The starting design was a 126-residue nanobody modelled against a peptidoglycan-binding domain-containing protein from Spirulina subsalsa. It sat across two target helices and the loop between them, using framework residues as well as its three complementarity-determining regions (CDRs). All structures and binding effects described here were inferred by computation, not observed. Residues are numbered sequentially along each chain, without an antibody numbering scheme.

Target sequence: MKGSISATQIKFPILSEPLRLGSEGRFVKVLQLQLESQGFFLGRVDGVFGRNTLAAVRAFQAEFGLSIDGVVGAATWRNLGGEYYGREKVVFPMSIFS

Starting nanobody: QVQLQESGGGLVQAGGSLRLSCAASGNNSNLRIMGWYRQAPGKERELVASIFSTGAAGYADSVKGRFTISRDNAKNTVYLQMNSLKPEDTAVYYCAAASRSPYGRGRGATSANKYWGQGTQVTVSS

Here is the predicted structure of the unmutated complex.
């Protein structure tokens, strides 16, 4: 199909910061919809990153060989089919305590 | 193509226990996640517990520590052990399951199939 985008090629919003337990909003709804569409999520698509969303993210990460941290950063978002265009977290203050 | 059949509901005194079972039949070889919802009268349906084919499980805060979900992949059966039951656990409990998506990640809106049981009543009396 030349010059057309089929319904099977959905553009995800560009994510610029990680999603994690406690995150809320439209990016979390997109996350939940994608996890549901791939069979990882049975919960409600409510835009609230709760424990059900956390379990689905960790299951996704395990299946696709990602770090199983429950945090949707660049690697996880890209494996879900999205684009991530943001700064990675800078490693600092924890060294103050060691 | 997948049928879910719940069993094990009933009437129990507060502090008691029940064990729910849900057997999947039909074209059931591709169920990635199974779980239990509940709905009390006048309330929204809520996910109580879920379990992946890997054994990884999740729980609602209201049941954590009291309920245990388990799964027999060979039988495609999921169980919910409900201990220390309270009157607020009274609800119809529904089995749910989802298959793996037949298409890869990021390839569009093709959905995994979701399946529901008909429900089983759990009543906890004080």

Nanobody residues I33, Y37, L47 and A96 gathered around L42 in the target's loop, while F52 of CDR2 lay against target F40, A55 and A59. In CDR1, R32 hydrogen-bonded to the backbone of target Q38 and G39, rested on F40 and formed a salt bridge with E63. Further salt bridges joined nanobody E44, D61 and K114 to target R44, R51 and E36, respectively.

The first trial combined R32E, F52V and R105H and was predicted to impair binding. The variant could not be placed reliably on the target, so its contacts were unknown. Glutamate at position 32 would bring a negative charge toward target E63, valine would offer less surface than F52, and histidine might not reach target N79 as R105 had. Any of these could have contributed.

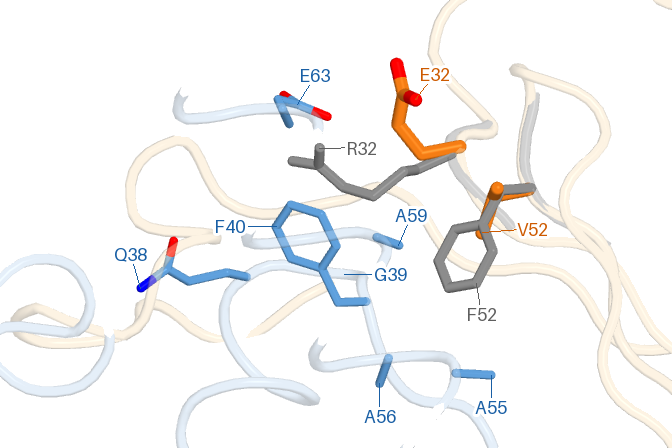
R32E and F52V, laid onto the earlier pose, are shown near target Q38, F40, A55, A59 and E63, with old side chains gray, new ones orange and target residues blue. Throughout, dashed lines are the polar contacts of just the one model drawn; a bond that most other predictions lack is treated as absent in the text.

In trial 2, the CDR3 substitutions A96M, S99T and R100N were disfavored by the calculation. Again no dependable pose emerged. A96 had lain against target L42, where a methionine might be crowded, whereas S99 and R100 had only grazed the region around target Q38. The cause could not be narrowed to one substitution.

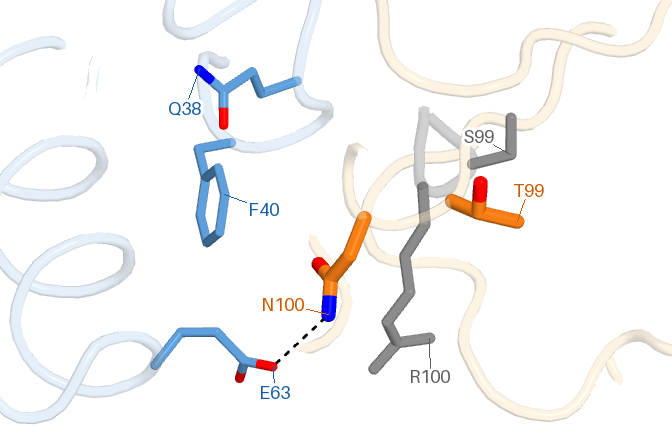
R100N and S99T are shown with target Q38, F40 and E63.

Trial 3 made A56I in CDR2, which was predicted to be neutral. The alanine had no consistent partner, while the isoleucine reached A55, R58 and A59 on a target helix. There was evidently room for a branched hydrophobic side chain, but the added contact brought no clear advantage, and the starting design remained the running best.

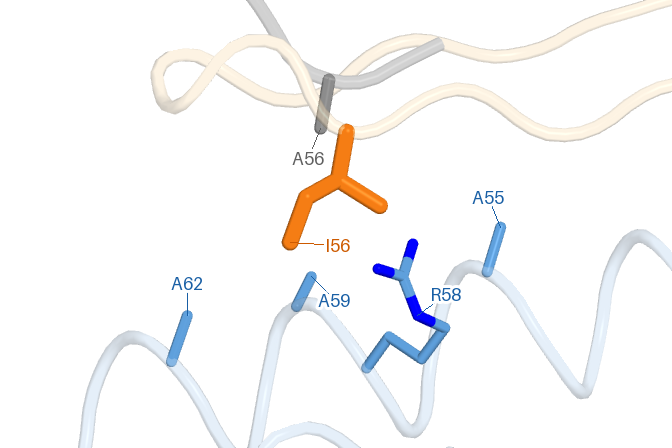
A56I is shown with target A55, R58, A59 and A62.

R100S and A112Y, paired in CDR3 in trial 4, were expected to hurt. The model gave no trustworthy arrangement of the complex. A112 had made a backbone-to-backbone hydrogen bond with target S37, an approach that a bulky tyrosine might obstruct. The serine also removed a positive charge near target E63.

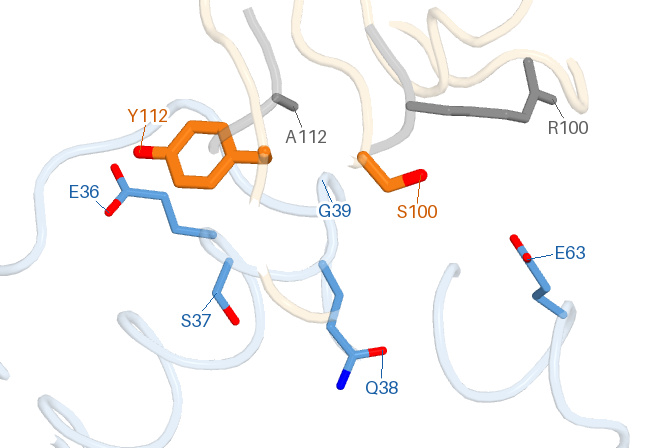
A112Y and R100S are shown with target E36, S37, Q38 and E63.

In trial 5, G58D was predicted to improve binding. This CDR2 glycine had made no lasting contact, but the aspartate formed a salt bridge with target R51. The gain plausibly came from placing a negative charge beside a helix bearing two arginines, R51 and R58. G58D was carried forward in the new running best.

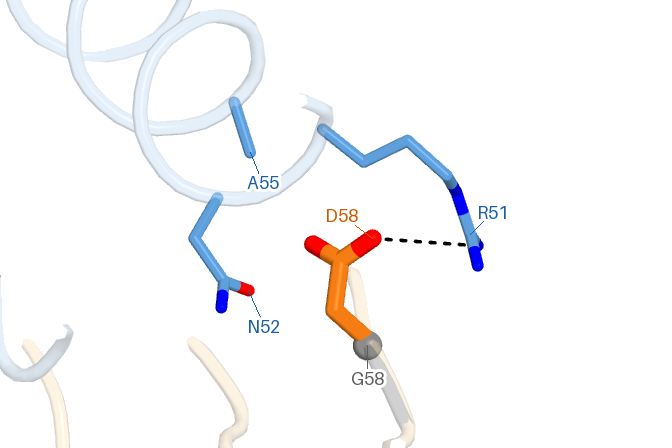
G58D is shown with target R51, N52 and A55, with the old nanobody laid onto the new pose.

Trial 6 introduced R32Q alone and scored below the running best. Glutamine preserved both the hydrogen bond to the backbone of target Q38 and the contact with F40, but it could not form the salt bridge with E63. That difference suggested that, in this pose, the arginine's charge mattered as well as its length and hydrogen bonding.

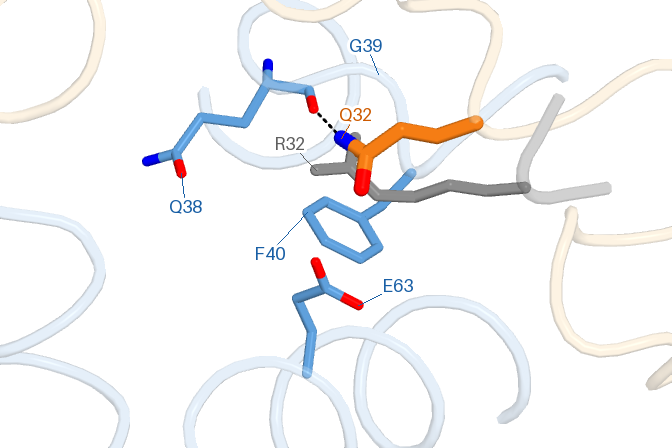
R32Q is shown with target Q38, G39, F40 and E63.

The combination of I33M, S101T and G104A in trial 7 was predicted to be deleterious. Methionine in CDR1 kept the contact with target L42 and added F40. In CDR3, threonine settled against target Q38, while position 104 still had no regular partner. However, the nanobody shifted, separating its L47 from target L42 and its F52 from target A55. The local gains may have been outweighed by these losses.

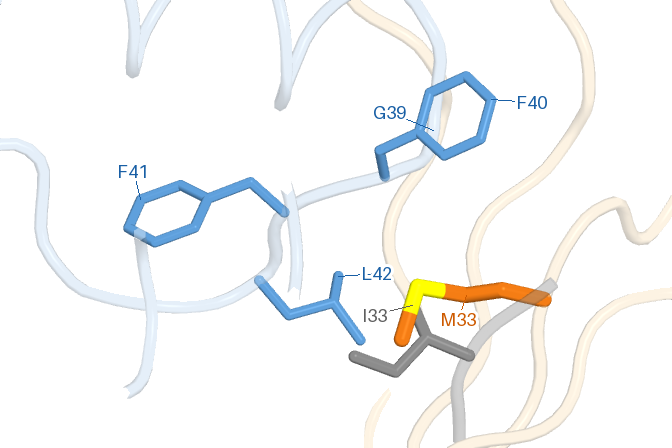
I33M is shown with target G39, F40, F41 and L42.

For trial 8, the substitutions were I33F, A98S and G106E, and the calculation disfavored them. F33 still met target L42 and gained a backbone hydrogen bond with G39. S98 touched target G39 as the alanine had, and E106 only brushed the target. The pose moved, bringing nanobody W116 onto target L42 in place of L47 and breaking the salt bridges from nanobody E44 to target R44 and from R100 to target E63. The larger residue at 33 may have unsettled the fit, although its effect was not isolated.

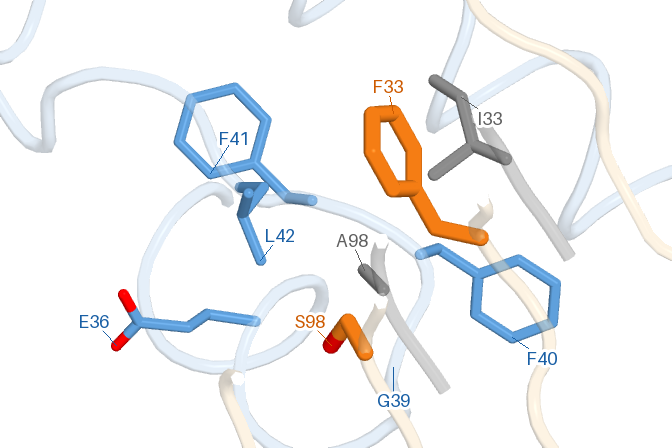
I33F and A98S are shown with target E36, G39, F40, F41 and L42.

Trial 9, comprising Y59I, A98L and G106R, was predicted to impair binding. Leucine extended the reach of position 98 from target G39 to F41 and L42, while positions 59 and 106 lost their faint contacts. As the nanobody shifted, its A112 regained the backbone bond to target S37, but F52 left target A55 and K114 left target L42. The leucine may simply have taken space that K114 had used.

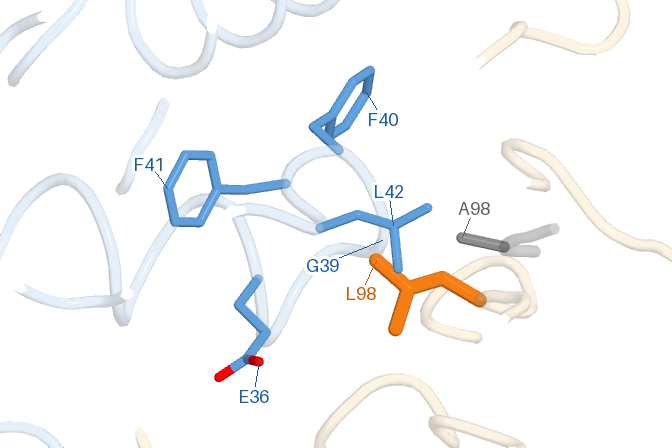
A98L is shown with target E36, G39, F40, F41 and L42.

S50Y, the only substitution in trial 10, was expected to hurt. The CDR2 serine had sat at the fringe of target L42 and N52. Tyrosine reached target A55, but framework L47 lost its contact with target L42. A large ring here seemed to interfere with the existing hydrophobic fit.

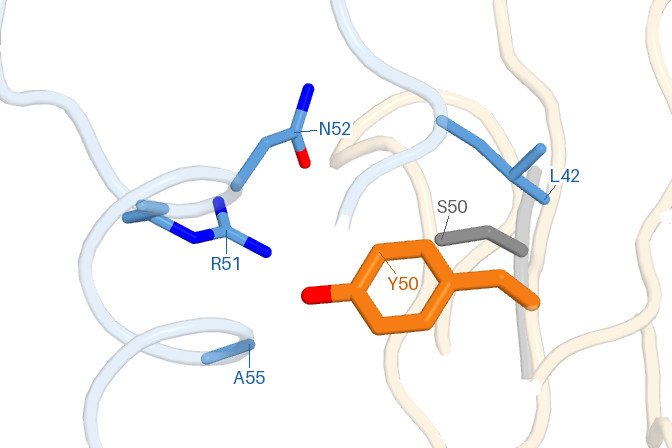
S50Y is shown with target L42, R51, N52 and A55.

In trial 11, A98R scored below the running best. Whereas alanine had touched only target G39, arginine also reached L42, hydrogen-bonded to the backbone of F41 and formed a salt bridge with E36. Meanwhile nanobody K114 lost both its own bridge to E36 and its contact with L42. Despite some gains elsewhere, the arginine appeared to compete for partners that were already engaged, so its new salt bridge was only an exchange.

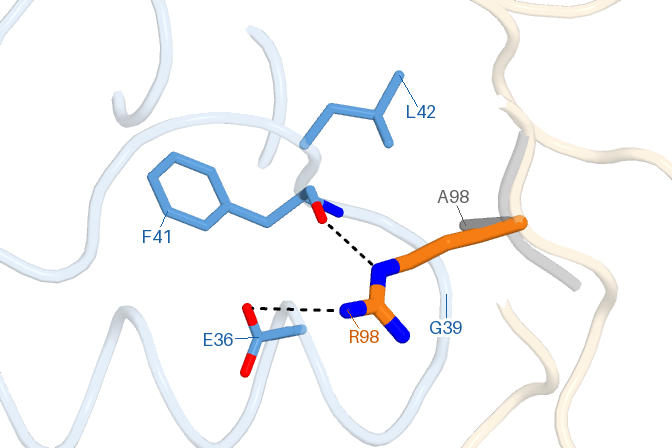
A98R is shown with target E36, G39, F41 and L42.

Trial 12 placed two serines in CDR3, R105S and G106S, and was predicted to leave binding about the same. Position 105 gave up its contacts with target Q38 and F64, and position 106 remained peripheral, near target Q34. The arginine's contacts therefore seemed dispensable. The running best was unchanged.

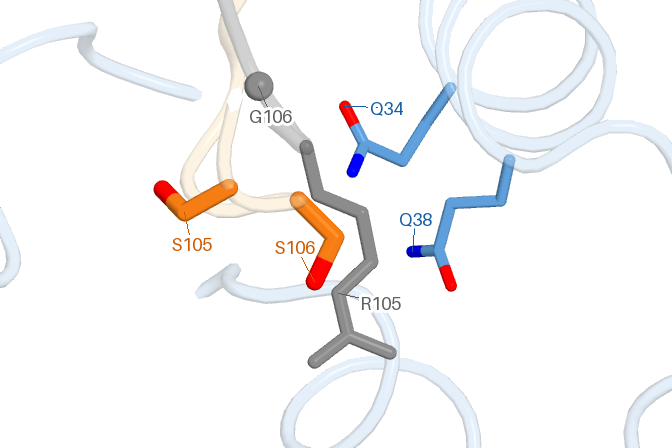
R105S and G106S are shown with target Q34 and Q38, with the old nanobody laid onto the new pose.

Together, I33Q, R100Y and R105Y in trial 13 were predicted to be strongly deleterious. No credible pose was found. The substitutions put a polar amide where I33 had met target L42, removed the charge with which R100 had paired with target E63, and introduced a rigid ring at 105. Since serine had been tolerated at 105, loss of that arginine alone was an unlikely explanation.

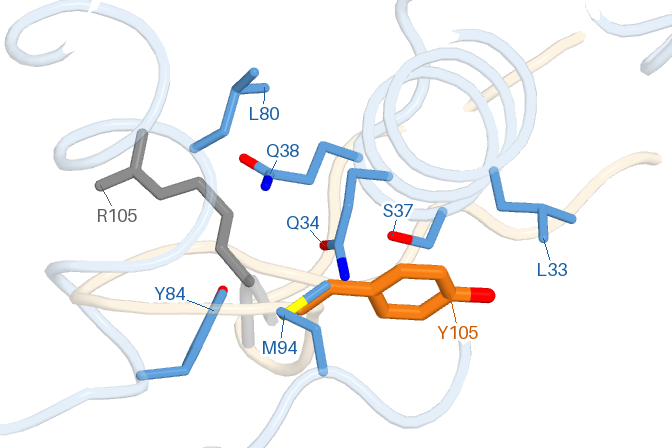
R105Y, laid onto the earlier pose, is shown with target L33, Q34, S37, Q38 and L80.

Trial 14 brought together L31I, F52A and S99T and was predicted to improve binding greatly. Position 31 stayed clear of the target, and T99 only skimmed target residues E36 to G39. Alanine at 52 kept the contact with target A59 but relinquished F40 and A55. The nanobody settled differently: I33 reached target F40, L47 met target N52, and Y37 exchanged its hydrogen bond to the backbone of target L42 for one to N52. The salt bridges of nanobody R32 and E44 were lost.

Removing the phenyl ring may have allowed a better overall fit, but no variant tested F52A alone, and valine at 52 had been part of a disfavored set. All three substitutions passed into the running best.

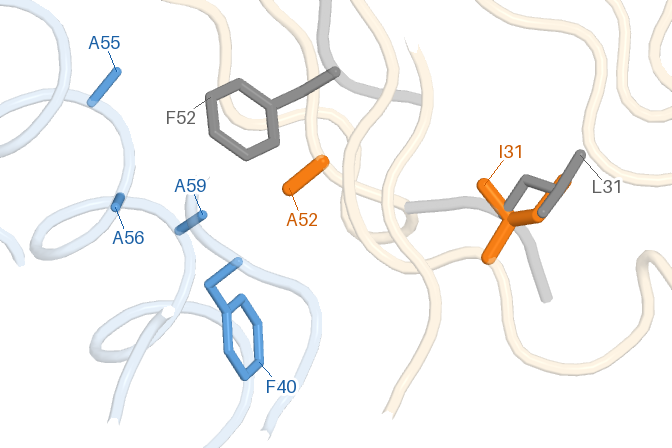
F52A and L31I are shown with target F40, A55, A56 and A59.

In trial 15, T54R with R105N was predicted to be neutral. In CDR2, the threonine had lain against target A62 and E63, and the arginine gave up A62 while forming a salt bridge with E63. Asparagine at 105 retained only a trace of the contact with target Q34. The effects may have cancelled or both been small, and neither substitution was kept.

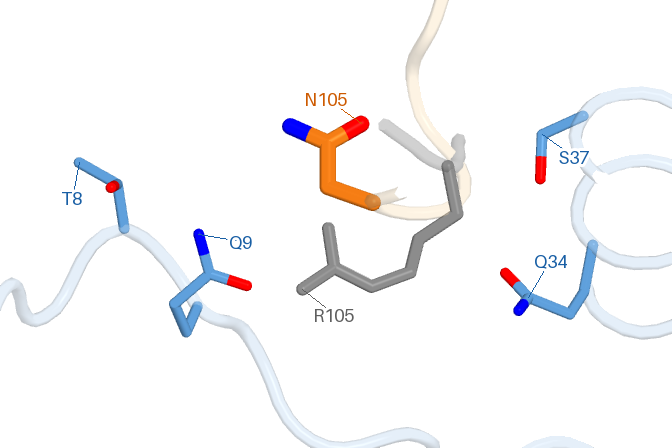
R105N is shown with target T8, Q9, Q34 and S37.

A56I and A57T, made together in CDR2 in trial 16, were favored by the calculation. Both alanines had been at the edge of the interface. I56 now nestled against target R58, A62 and I68, and the backbone of T57 hydrogen-bonded to target R58, although nanobody A96 lost contact with target L42. A56I had been neutral earlier, so the benefit could have come from the threonine, from a pose that now offered the isoleucine a better hydrophobic patch, or from both. Both substitutions were kept.

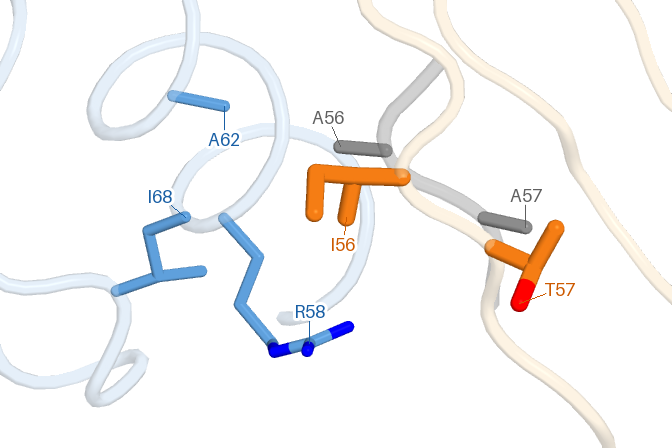
A56I and A57T are shown with target R58, A62 and I68.

This variant was the best overall, carrying L31I, F52A, A56I, A57T, G58D and S99T, and was predicted to bind far better than the starting design. In its confidently modelled interface, nanobody R32 again bridged to target E63, and D58 paired with target R58 instead of R51.

Final nanobody: QVQLQESGGGLVQAGGSLRLSCAASGNNSNIRIMGWYRQAPGKERELVASIASTGITDYADSVKGRFTISRDNAKNTVYLQMNSLKPEDTAVYYCAAATRSPYGRGRGATSANKYWGQGTQVTVSS

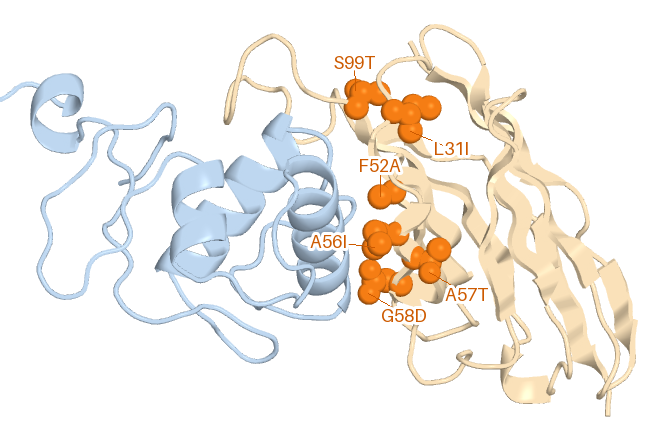
The final complex is shown with the target pale blue, the nanobody pale orange and the side chains that differ from the start as orange spheres.

For this target, the predictions favored a hydrophobic center bordered by complementary charges. Target F40 and L42 were served by nanobody I33, with Y37 and L47 extending the interface to target N52. Around them, the preferred design had arginine at 32 for target E63, lysine at 114 for E36, and aspartates at 58 and 61 for R58 and R51. In CDR2, it combined a small residue at 52 with isoleucine at 56 and threonine at 57, although their separate contributions were unresolved, while position 105 tolerated small polar residues. The calculations argued against removing the charge at 32, adding bulk at 50 or 98, and making new contacts at the expense of those already surrounding target L42.